Target, a Transcriptional regulator of the XRE family from Erwinia: MKTLLQVYFGKRVALLRKDKHLTQEALAEACDLNRTYLSGLETGKRNPSLSTISKLAKALGIQMKEIFI

Starting design, an antibody Fv with each chain numbered sequentially: VH: QVQLVQSGAEVKKPGSSVKVSCKASGGTLIAAPVGWVRQAPGQGLEWVGSVVPLVGIANYARKFQGRVTITADKSSNIAYMELTSLRFEDTAVYYCARMIDLLSSLSDSDEEQEEEVWGQGTTVTVSS VL: QSALTQPPSASGSPGQSVTISCTGTYNDIGGTNYVSWYQQHAGKVPKLMIFEVSKRPSGVPDRFSGSKSGNTASLTVSGLQAEDEADYYCSSYSRRLGEWVFGGGTKLTVL

This is the structural model for those sequences.
Amino acid sequence: MKTLLQVYFGKRVALLRKDKHLTQEALAEACDLNRTYLSGLETGKRNPSLSTISKLAKALGIQMKEIFI
Amino acid sequence: QVQLVQSGAEVKKPGSSVKVSCKASGGTLIAAPVGWVRQAPGQGLEWVGSVVPLVGIANYARKFQGRVTITADKSSNIAYMELTSLRFEDTAVYYCARMIDLLSSLSDSDEEQEEEVWGQGTTVTVSS
Amino acid sequence: QSALTQPPSASGSPGQSVTISCTGTYNDIGGTNYVSWYQQHAGKVPKLMIFEVSKRPSGVPDRFSGSKSGNTASLTVSGLQAEDEADYYCSSYSRRLGEWVFGGGTKLTVL
């Protein structure tokens, strides 16, 4: 089940990934995640841990606060 | 259909504070970030800051850091911008705007396109 | 001084195309997808014309288009009409400053 927060977060990750011209496979590898998990995360099906969010921000080259702008 | 109505014009003395409200009708503020933009007479647009109502995270331009507080009350559907320690150069029209809603793409509609909606502006005059 | 540089003015005749530039750094423009363009007629509230570099909100004519090359974003107004005479502002989230920024604005005159 998706929450509004999970959907918002997933959408933000997808946009930031595409801005960097990264495939899901490339971002997932950079974060030590499998691509299926990242796909689910971007569509709001996953509730990622703080550690996962931190790894995503690092791999995307952003501060975490940029996810919530 | 969503409309943003801001509080009325204010005349303030230097050193005082102002709190501008921005009430949404015909829709909700929770679904998108709410930004605050000002425009001094004869000048360009300037970002003041924003809030993401869903999580309550605010972002402020450095120029205003320490003097501005931007909040949203999800239950009343009102966003606020409070600016303290007012100076003559704070004289401007202050706008609120609800940004394009990234969450709308998850509705059953394939392309639910919500517009960015702006309030009418609130004139704040700082005068001795 | 604005973090995003726009020419102060631009002009064109009816039916022509005009392009307005907006230049920043990689962390202002080149590496982001946050570029927006706003139109403001005198005495009116700003109106969003382009977001995410090149996307048009519903109700904005397709003669308004946005693009980006390197650290410069561009707004192109084709088929110029008298009602396009307005001030135009670019905006982006600057990773360099950690905040949203506007360009200084461009006054577009239709000759």
């Amino acid at each position: 089940m998706k929450t509004l927060l999970q959907v918002y977060f997933g959408k933000r990750v997808a946009l930031l990934r595409k801005d960097k011209h990264l495939t899901q496979e490339a971002l997932a590898e950079a974060c030590d995640l499998n691509r299926t998990y990242l796909s689910g995360l971007e569509t709001g099906k996953r509730n990622p841990s703080l550690s996962t969010i931190s790894k995503l921000a690092k791999a995307l080259g952003i501060q975490m606060k940029e996810i919530f702008i | 259909q969503v409309q943003l109505v801001q509080s009325g014009a204010e005349v303030k003395k230097p050193g005082s504070s102002v709190k501008v409200s921005c009430k949404a009708s015909g829709g909700t503020l929770i679904a998108a970030p709410v930004g605050w933009v000002r425009q001094a007479p004869g000048q360009g647009l300037e970002w003041v800051g924003s809030v993401v109502p869903l999580v309550g995270i605010a972002n402020y331009a450095r120029k205003f850091q320490g003097r501005v507080t931007i909040t949203a009350d999800k239950s009343s559907n009102i966003a606020y911008m409070e600016l303290t320690s007012l100076r003559f150069e704070d004289t401007a029209v202050y706008y609120c705007a609800r940004m394009i809603d990234l969450l709308s793409s998850l509705s059953d509609s394939d392309e639910e396109q919500e517009e960015e909606v702006w309030g009418q502006g609130t004139t704040v005059t700082v005068s001795s | 001084q604005s973090a995003l540089t726009q020419p102060p003015s631009a002009s064109g005749s009816p039916g022509q195309s005009v392009t307005i530039s907006c230049t920043g750094t990689y962390n202002d423009i080149g590496g982001t997808n946050y570029v927006s363009w706003y139109q403001q007629h005198a005495g009116k509230v700003p109106k969003l014309m382009i977001f995410e570099v090149s996307k048009r909100p519903s109700g904005v004519p397709d003669r308004f288009s946005g693009s980006k090359s390197g650290n410069t974003a561009s707004l192109t107004v084709s088929g110029l009409q008298a009602e396009d005479e307005a001030d135009y502002y670019c905006s982006s989230y600057s990773r360099r400053l950690g905040e949203w920024v506007f360009g200084g604005g461009t006054k577009l005159t239709v000759l």

Every structure and every outcome below is computed from a modelled interface, and none has been measured.

## H:Pro33 to His

The first mutant carries a single mutation in CDR-H1 of the starting design, which serves as the reference. It is predicted to be deleterious. H:Pro33 only grazes target Tyr8 and Ile69, whereas H:His33 packs against Ile69 and hydrogen-bonds to its backbone. Elsewhere, L:Tyr93 gains a hydrogen bond to target Lys65, but H:Val52 loses its packing on Ile69 and L:Tyr34 its hydrogen bond to Glu66. The local gain may not repay these losses. The reference is unchanged.

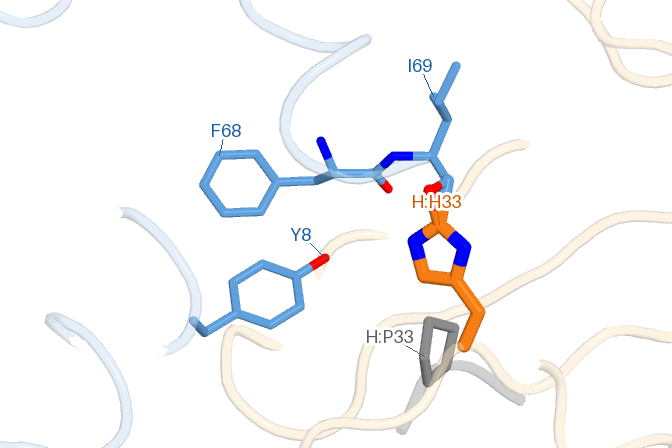
H:Pro33 to His near target Tyr8, Phe68 and Ile69, with the old side chain gray, the new one orange and the target blue. In every panel, a dashed line is a polar contact in that particular model; the description keeps to bonds found in a majority of the models.

## H:Leu54 to Ile, L:Asn33 to Arg, L:Tyr34 to Arg

For this mutant, with one mutation in CDR-H2 and two in CDR-L1, the predicted effect is negative, and the starting design remains the reference. There, H:Leu54 packs on target Leu4 and Tyr8, L:Asn33 contacts Asp19, and L:Tyr34 hydrogen-bonds to Arg12 and Glu66 while packing on Glu66 and Ile69. The mutant's interface is not modelled with confidence, so its contacts cannot explain the result or separate the three mutations.

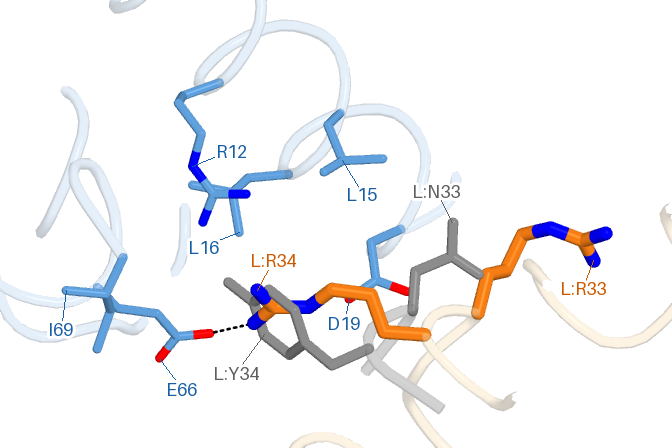
L:Tyr34 to Arg and L:Asn33 to Arg, shown with target Arg12, Leu15, Leu16, Asp19, Glu66 and Ile69.

## H:Pro33 to His, L:Tyr34 to Arg, L:Arg95 to Tyr

Combining these mutations in CDR-H1, CDR-L1 and CDR-L3 is predicted to be strongly beneficial, and the mutant becomes the reference. H:His33 packs on target Ile69. L:Arg34 sits near the like-charged Arg12, yet packs on Asp19 and hydrogen-bonds to the backbone of Ile69. L:Arg95 gives up salt bridges with Asp19 and Glu66; L:Tyr95 instead hydrogen-bonds to Asp19 and packs on Lys20 and Ile62. The aromatic ring may use this mixed surface well, but the three mutations arrive together and none can be credited alone.

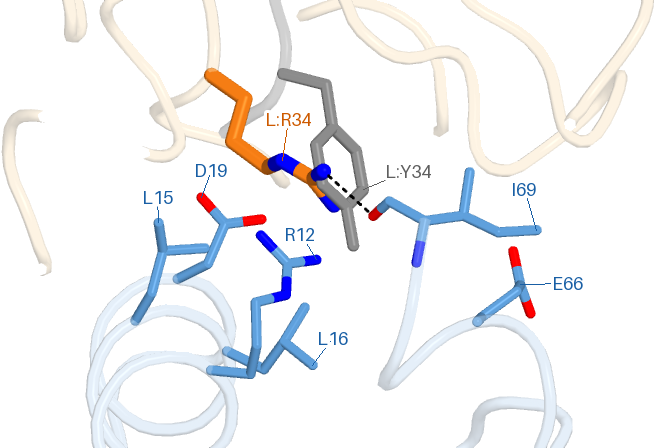
L:Tyr34 to Arg beside target Arg12, Leu15, Leu16, Asp19, Glu66 and Ile69.

## H:Asp101 to Glu, H:Glu112 to Trp

With both mutations in CDR-H3, the predicted effect is positive, and the mutant replaces the reference. H:Asp101 lies at the fringe of target Arg12 and Leu15. H:Glu101 forms a salt bridge with Arg12 and packs on Leu15, probably because its side chain is longer while keeping the negative charge. Position H:112 has no steady contact with the target before or after, so any contribution from the tryptophan is unexplained.

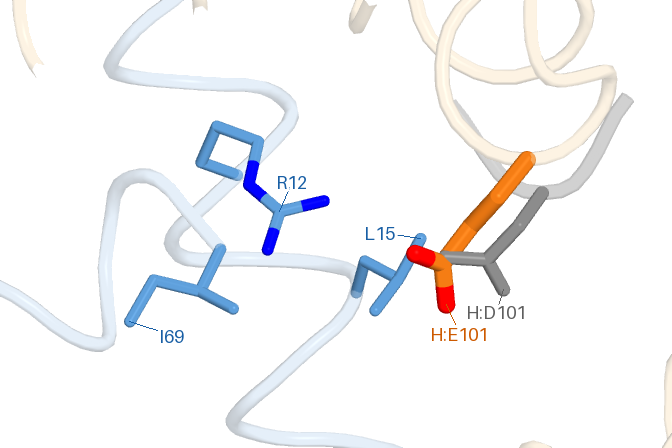
H:Asp101 to Glu facing target Arg12, Leu15 and Ile69.

## H:Ala31 to Ser, H:His33 to Pro, L:Arg34 to Tyr

This mutant, altered twice in CDR-H1 and once in CDR-L1, is predicted to be strongly deleterious, leaving the reference in place. H:Ala31 packs on target Leu4, but H:Ser31 merely skirts Tyr8. H:His33 hydrogen-bonds to Tyr8 and packs on Tyr8, Arg12 and Ile69; H:Pro33 keeps only marginal contact. L:Tyr34 gains a hydrogen bond to Arg12 but loses the packing of L:Arg34 on Asp19. Weaker contact at several points plausibly explains the drop, though the shares are unknown.

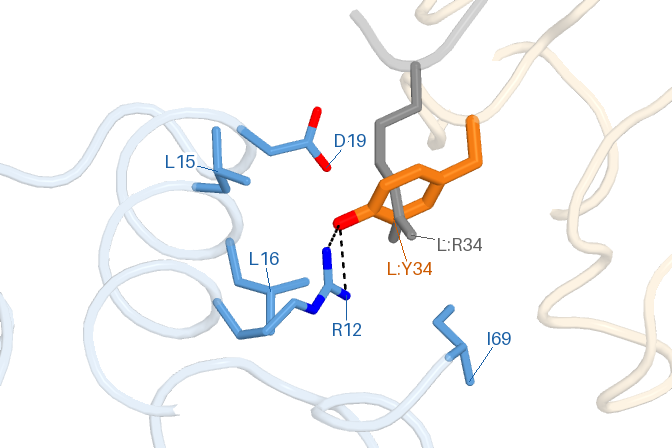
L:Arg34 to Tyr near target Arg12, Leu15, Leu16, Asp19 and Ile69.

## H:Leu54 to Gln

A lone mutation in CDR-H2 has a strongly negative predicted effect, and the reference stands. H:Leu54 packs on target Leu4, Leu5 and Tyr8; H:Gln54 has no steady contact with the target. H:His33 also loses its contacts with Tyr8, and H:Val55 exchanges packing on Phe68 for packing on Tyr8. A polar side chain is likely a poor match for this largely hydrophobic patch.

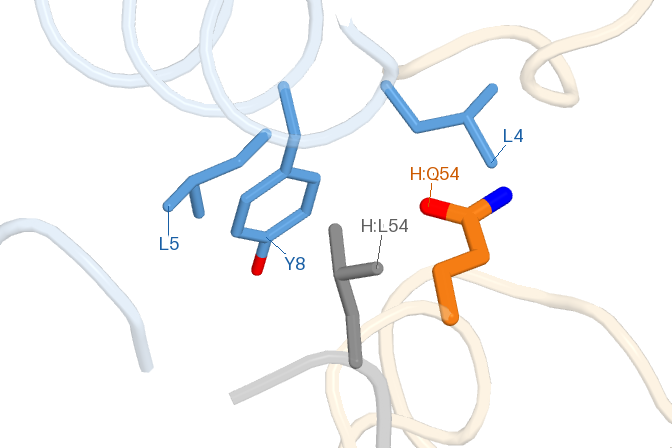
H:Leu54 to Gln at target Leu4, Leu5 and Tyr8.

## H:Leu54 to Trp, L:Tyr93 to Phe, L:Gly98 to Tyr

These mutations, one in CDR-H2 and two in CDR-L3, are together predicted to be strongly deleterious, so the reference is kept. H:Trp54 packs on target Leu5, Tyr8 and Phe68 but leaves Leu4. L:Phe93 still packs on Ile69 but loses the hydrogen bond of L:Tyr93 to Glu66, while L:Tyr98 gains packing on Glu66. The whole binding pose shifts, and L:Tyr95 no longer packs on Lys20 or Ile62. The bulk of the new side chains may disturb the fit, but no single one can be blamed.

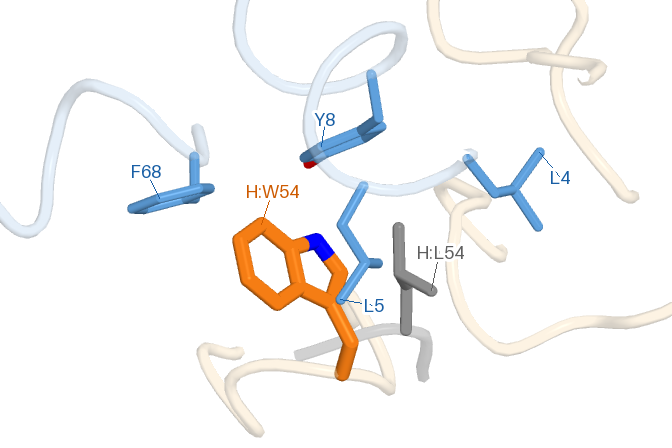
H:Leu54 to Trp against target Leu4, Leu5, Tyr8 and Phe68.

## H:Val55 to Pro, H:Ser107 to Leu, L:Trp100 to Phe

The predicted effect of this mutant, changed in CDR-H2, CDR-H3 and CDR-L3, is strongly negative; the reference does not move. H:Pro55 packs on target Phe68 just as H:Val55 does. H:Ser107, by contrast, makes a backbone hydrogen bond to Lys11 that is absent with H:Leu107, and L:Phe100 loses the slight contact L:Trp100 has with Ile69. The pose also shifts, costing H:His33 its contacts with Tyr8. The lost polar contacts may contribute, but the mutations are not separated.

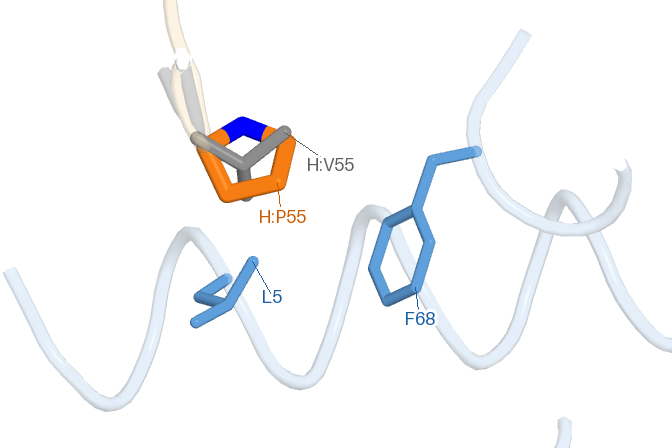
H:Val55 to Pro, with target Leu5 and Phe68 drawn.

## H:Leu54 to Met, H:Ser105 to Asp, H:Ser107 to Asp

One mutation in CDR-H2 and two in CDR-H3 make a mutant predicted to be strongly deleterious, and it is not carried forward. H:Met54 retains the packing of H:Leu54 on target Leu4, Leu5 and Tyr8. In the reference, H:Ser105 and H:Ser107 both make backbone hydrogen bonds to Lys11; neither aspartate makes steady contact with the target. Loss of these Lys11 contacts is a plausible cause, and opposite charge alone does not restore them in the model.

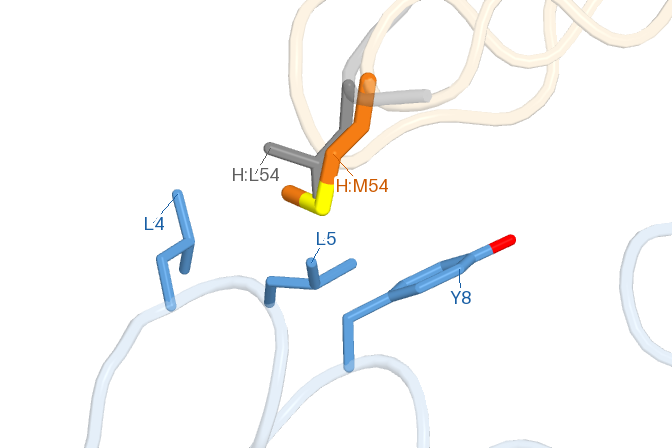
H:Leu54 to Met over target Leu4, Leu5 and Tyr8.

## L:Arg34 to Tyr

Tested by itself in CDR-L1, this mutation is predicted to be strongly deleterious, and the reference holds. L:Tyr34 hydrogen-bonds to target Arg12 and packs on Ile69, removing a like-charge pairing. It also gives up the packing of L:Arg34 on Asp19 and its hydrogen bond to the backbone of Ile69. H:His33, H:Asn59 and H:Glu101 each lose some packing as well. The positive side chain's attraction to Asp19 may outweigh its repulsion from Arg12.

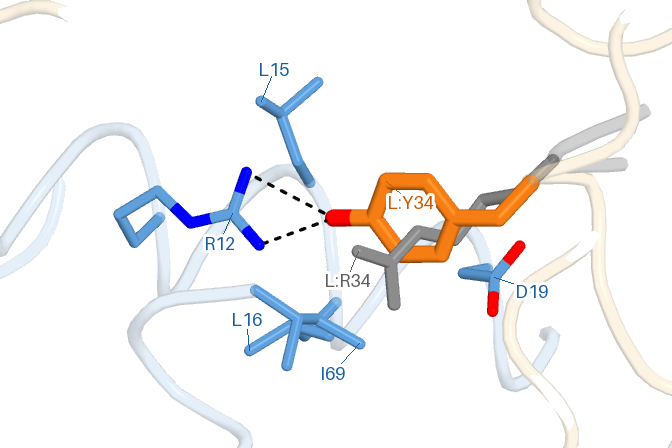
L:Arg34 to Tyr alone, among target Arg12, Leu15, Leu16, Asp19 and Ile69.

## H:Leu54 to Ile, H:Glu101 to Pro, L:Tyr93 to Arg

Spread over CDR-H2, CDR-H3 and CDR-L3, these mutations have a strongly negative predicted effect, and the reference persists. At stake are the packing of H:Leu54 on target Leu4, Leu5 and Tyr8, the salt bridge of H:Glu101 with Arg12, and the hydrogen bond of L:Tyr93 to Glu66. Proline cannot supply the charge of glutamate, which may matter here. With no reliable modelled interface for the mutant, however, the cause stays open.

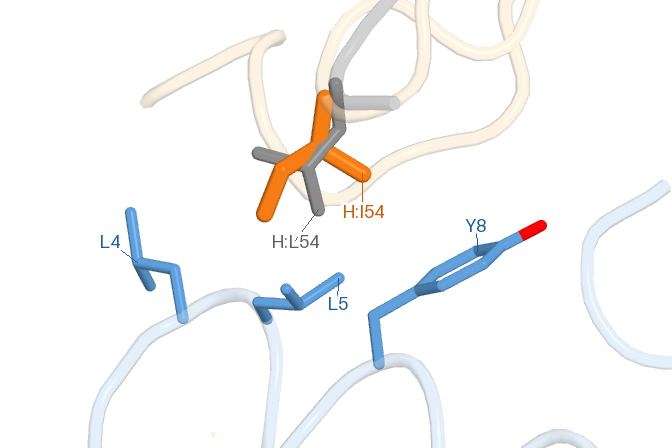
H:Leu54 to Ile, shown with target Leu4, Leu5 and Tyr8.

## H:Leu54 to Tyr, H:Ser107 to Asp

This pair, in CDR-H2 and CDR-H3, is predicted to be strongly deleterious; the reference is retained. H:Tyr54 keeps all the packing of H:Leu54 and adds a hydrogen bond to the backbone of target Leu5. H:Asp107, however, lacks the backbone hydrogen bond of H:Ser107 to Lys11 and only brushes Val7. H:His33 loses its contacts with Tyr8, and H:Glu101 its packing on Leu15. These losses may outweigh the gain at H:54, but the two mutations cannot be judged separately.

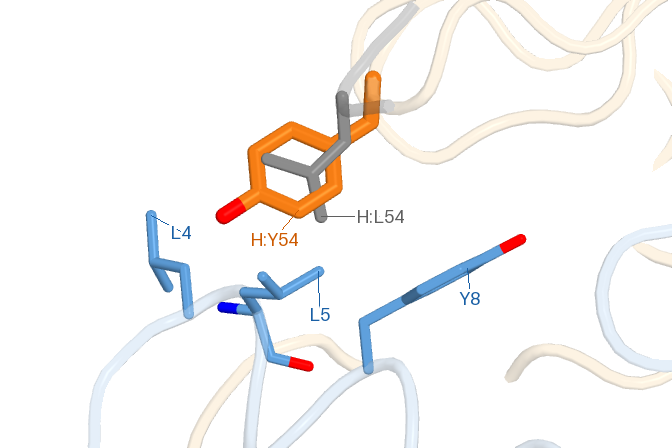
H:Leu54 to Tyr on target Leu4, Leu5 and Tyr8.

## L:Gly31 to Ser, L:Tyr95 to Lys

Here the mutations fall in CDR-L1 and CDR-L3, and the predicted effect is negative, so the reference remains. L:Gly31 and L:Ser31 both touch the target only lightly. L:Tyr95 hydrogen-bonds to target Asp19 and packs on Lys20 and Ile62. L:Lys95 forms a salt bridge with Asp19 but loses that packing and comes near the like-charged Lys20. This repulsion may offset the new salt bridge.

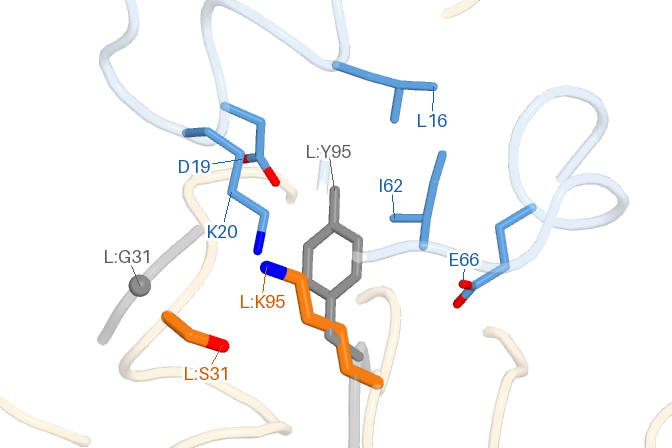
L:Tyr95 to Lys and L:Gly31 to Ser around target Leu16, Asp19, Lys20, Ile62 and Glu66.

## H:His33 to Pro, H:Ser107 to Leu, H:Glu111 to Asp

A strongly negative effect is predicted for this mutant, with one mutation in CDR-H1 and two in CDR-H3, and the reference is not replaced. H:Pro33 has none of the steady contacts that H:His33 makes with target Tyr8, Arg12 and Ile69. H:Leu107 packs on Leu4 but lacks the backbone hydrogen bond to Lys11. Position H:111 has no steady contact either way. The pose shifts too, and H:Leu54 and H:Glu101 lose packing. Losing the polar, aromatic histidine may contribute, though the effects are not isolated.

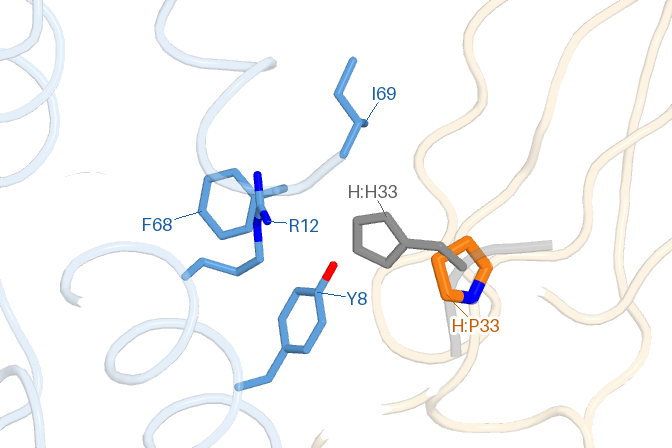
H:His33 to Pro beside target Tyr8, Arg12, Phe68 and Ile69.

## H:Leu106 to Ile, L:Thr32 to Leu, L:Tyr95 to Phe

Distributed across CDR-H3, CDR-L1 and CDR-L3, these mutations are jointly predicted to be strongly deleterious, and the reference endures. In it, H:Leu106 packs on target Tyr8 and Lys11, while L:Thr32 and L:Tyr95 each hydrogen-bond to Asp19. Leucine and phenylalanine lack the hydroxyl groups of the residues they replace, so weaker polar contact with Asp19 is a possible reason. The mutant's modelled interface is too uncertain to confirm it.

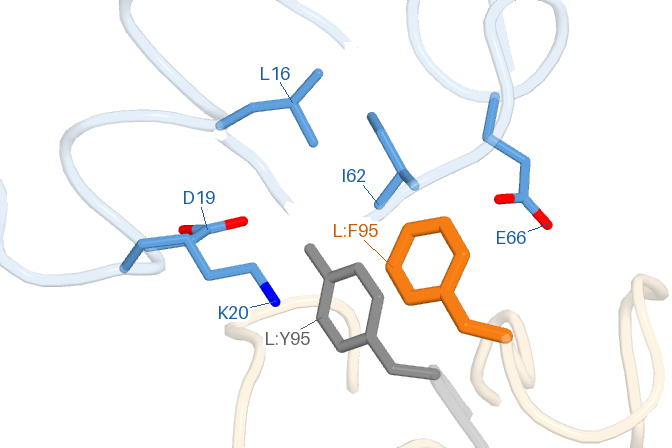
L:Tyr95 to Phe near target Leu16, Asp19, Lys20, Ile62 and Glu66.

## H:Ala31 to Asp, H:Val55 to Leu, L:Tyr95 to Arg

The predicted effect of these mutations in CDR-H1, CDR-H2 and CDR-L3 is strongly negative, and the reference is unaltered. H:Asp31 still packs on target Leu4, and H:Leu55 keeps Phe68 while adding Leu5. L:Arg95 loses the hydrogen bond of L:Tyr95 to Asp19 and its packing on Lys20 and Ile62, packing on Glu66 instead. Its charge also sits near Lys20, and that repulsion may contribute. The combination hides each mutation's share.

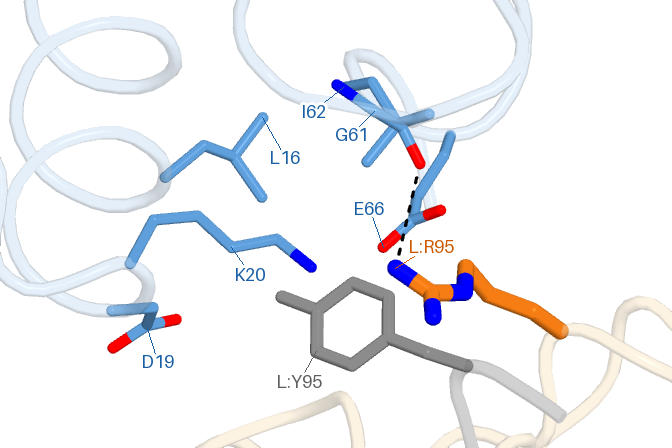
L:Tyr95 to Arg among target Leu16, Asp19, Lys20, Gly61, Ile62 and Glu66.

## H:Leu103 to Ser

This single mutation in CDR-H3 is predicted to be beneficial, and the mutant becomes the reference. Neither H:Leu103 in the previous reference nor H:Ser103 makes steady contact with the target, so the contacts do not explain the gain. A polar side chain may simply suit a position away from the interface better than a hydrophobic one.

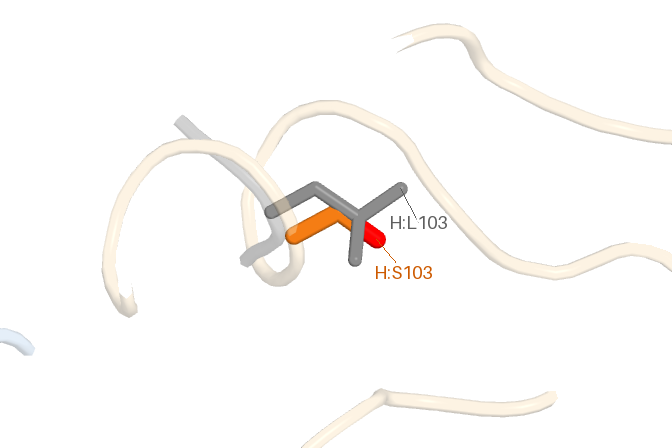
H:Leu103 to Ser, with no target residue close enough to be drawn.

## Final design

The last reference is the overall best, with a large predicted improvement over the starting design and a confidently modelled interface. It combines H:Pro33 to His, H:Asp101 to Glu, H:Leu103 to Ser, H:Glu112 to Trp, L:Tyr34 to Arg and L:Arg95 to Tyr.

Final design: VH: QVQLVQSGAEVKKPGSSVKVSCKASGGTLIAAHVGWVRQAPGQGLEWVGSVVPLVGIANYARKFQGRVTITADKSSNIAYMELTSLRFEDTAVYYCARMIELSSSLSDSDEWQEEEVWGQGTTVTVSS VL: QSALTQPPSASGSPGQSVTISCTGTYNDIGGTNRVSWYQQHAGKVPKLMIFEVSKRPSGVPDRFSGSKSGNTASLTVSGLQAEDEADYYCSSYSYRLGEWVFGGGTKLTVL

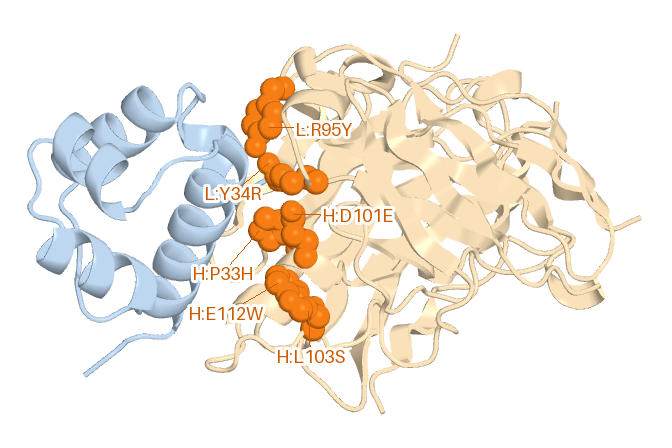
The whole final complex, with the target pale blue, the binder pale orange and the side chains that differ from the start as orange spheres.

## What this target wants from a binder

The predictions favor a hydrophobic side chain at H:54 against target Leu4, Leu5 and Tyr8. Glutamine alone is strongly unfavorable there; isoleucine, methionine, tryptophan and tyrosine appear only in failing combinations, so leucine is the safest choice rather than a proven optimum. H:Val55 and H:Ile57 complete this surface by packing on Phe68.

At L:34, arginine is favored over tyrosine in the final setting, as the single mutation shows, despite the nearby Arg12. At L:95, tyrosine is favored for combining a hydrogen bond to Asp19 with packing on Lys20 and Ile62. Lysine, arginine and phenylalanine all fare worse there, but always alongside other mutations.

H:His33 depends on context: unfavorable alone in the starting design, it belongs to the favorable combination, and both combinations that return it to proline fail. A glutamate at H:101 suits Arg12, and H:Ser107 offers a backbone hydrogen bond to Lys11; support for both comes only from combined mutations.

The predictions advise against polar replacement of H:Leu54, loss of the arginine at L:34 and, more tentatively, positive charge near Lys20 or changes at H:107. Keeping contacts is not sufficient, since some failing mutants preserve much of their local packing. Nor is every gain made at the interface, as H:Leu103 to Ser shows.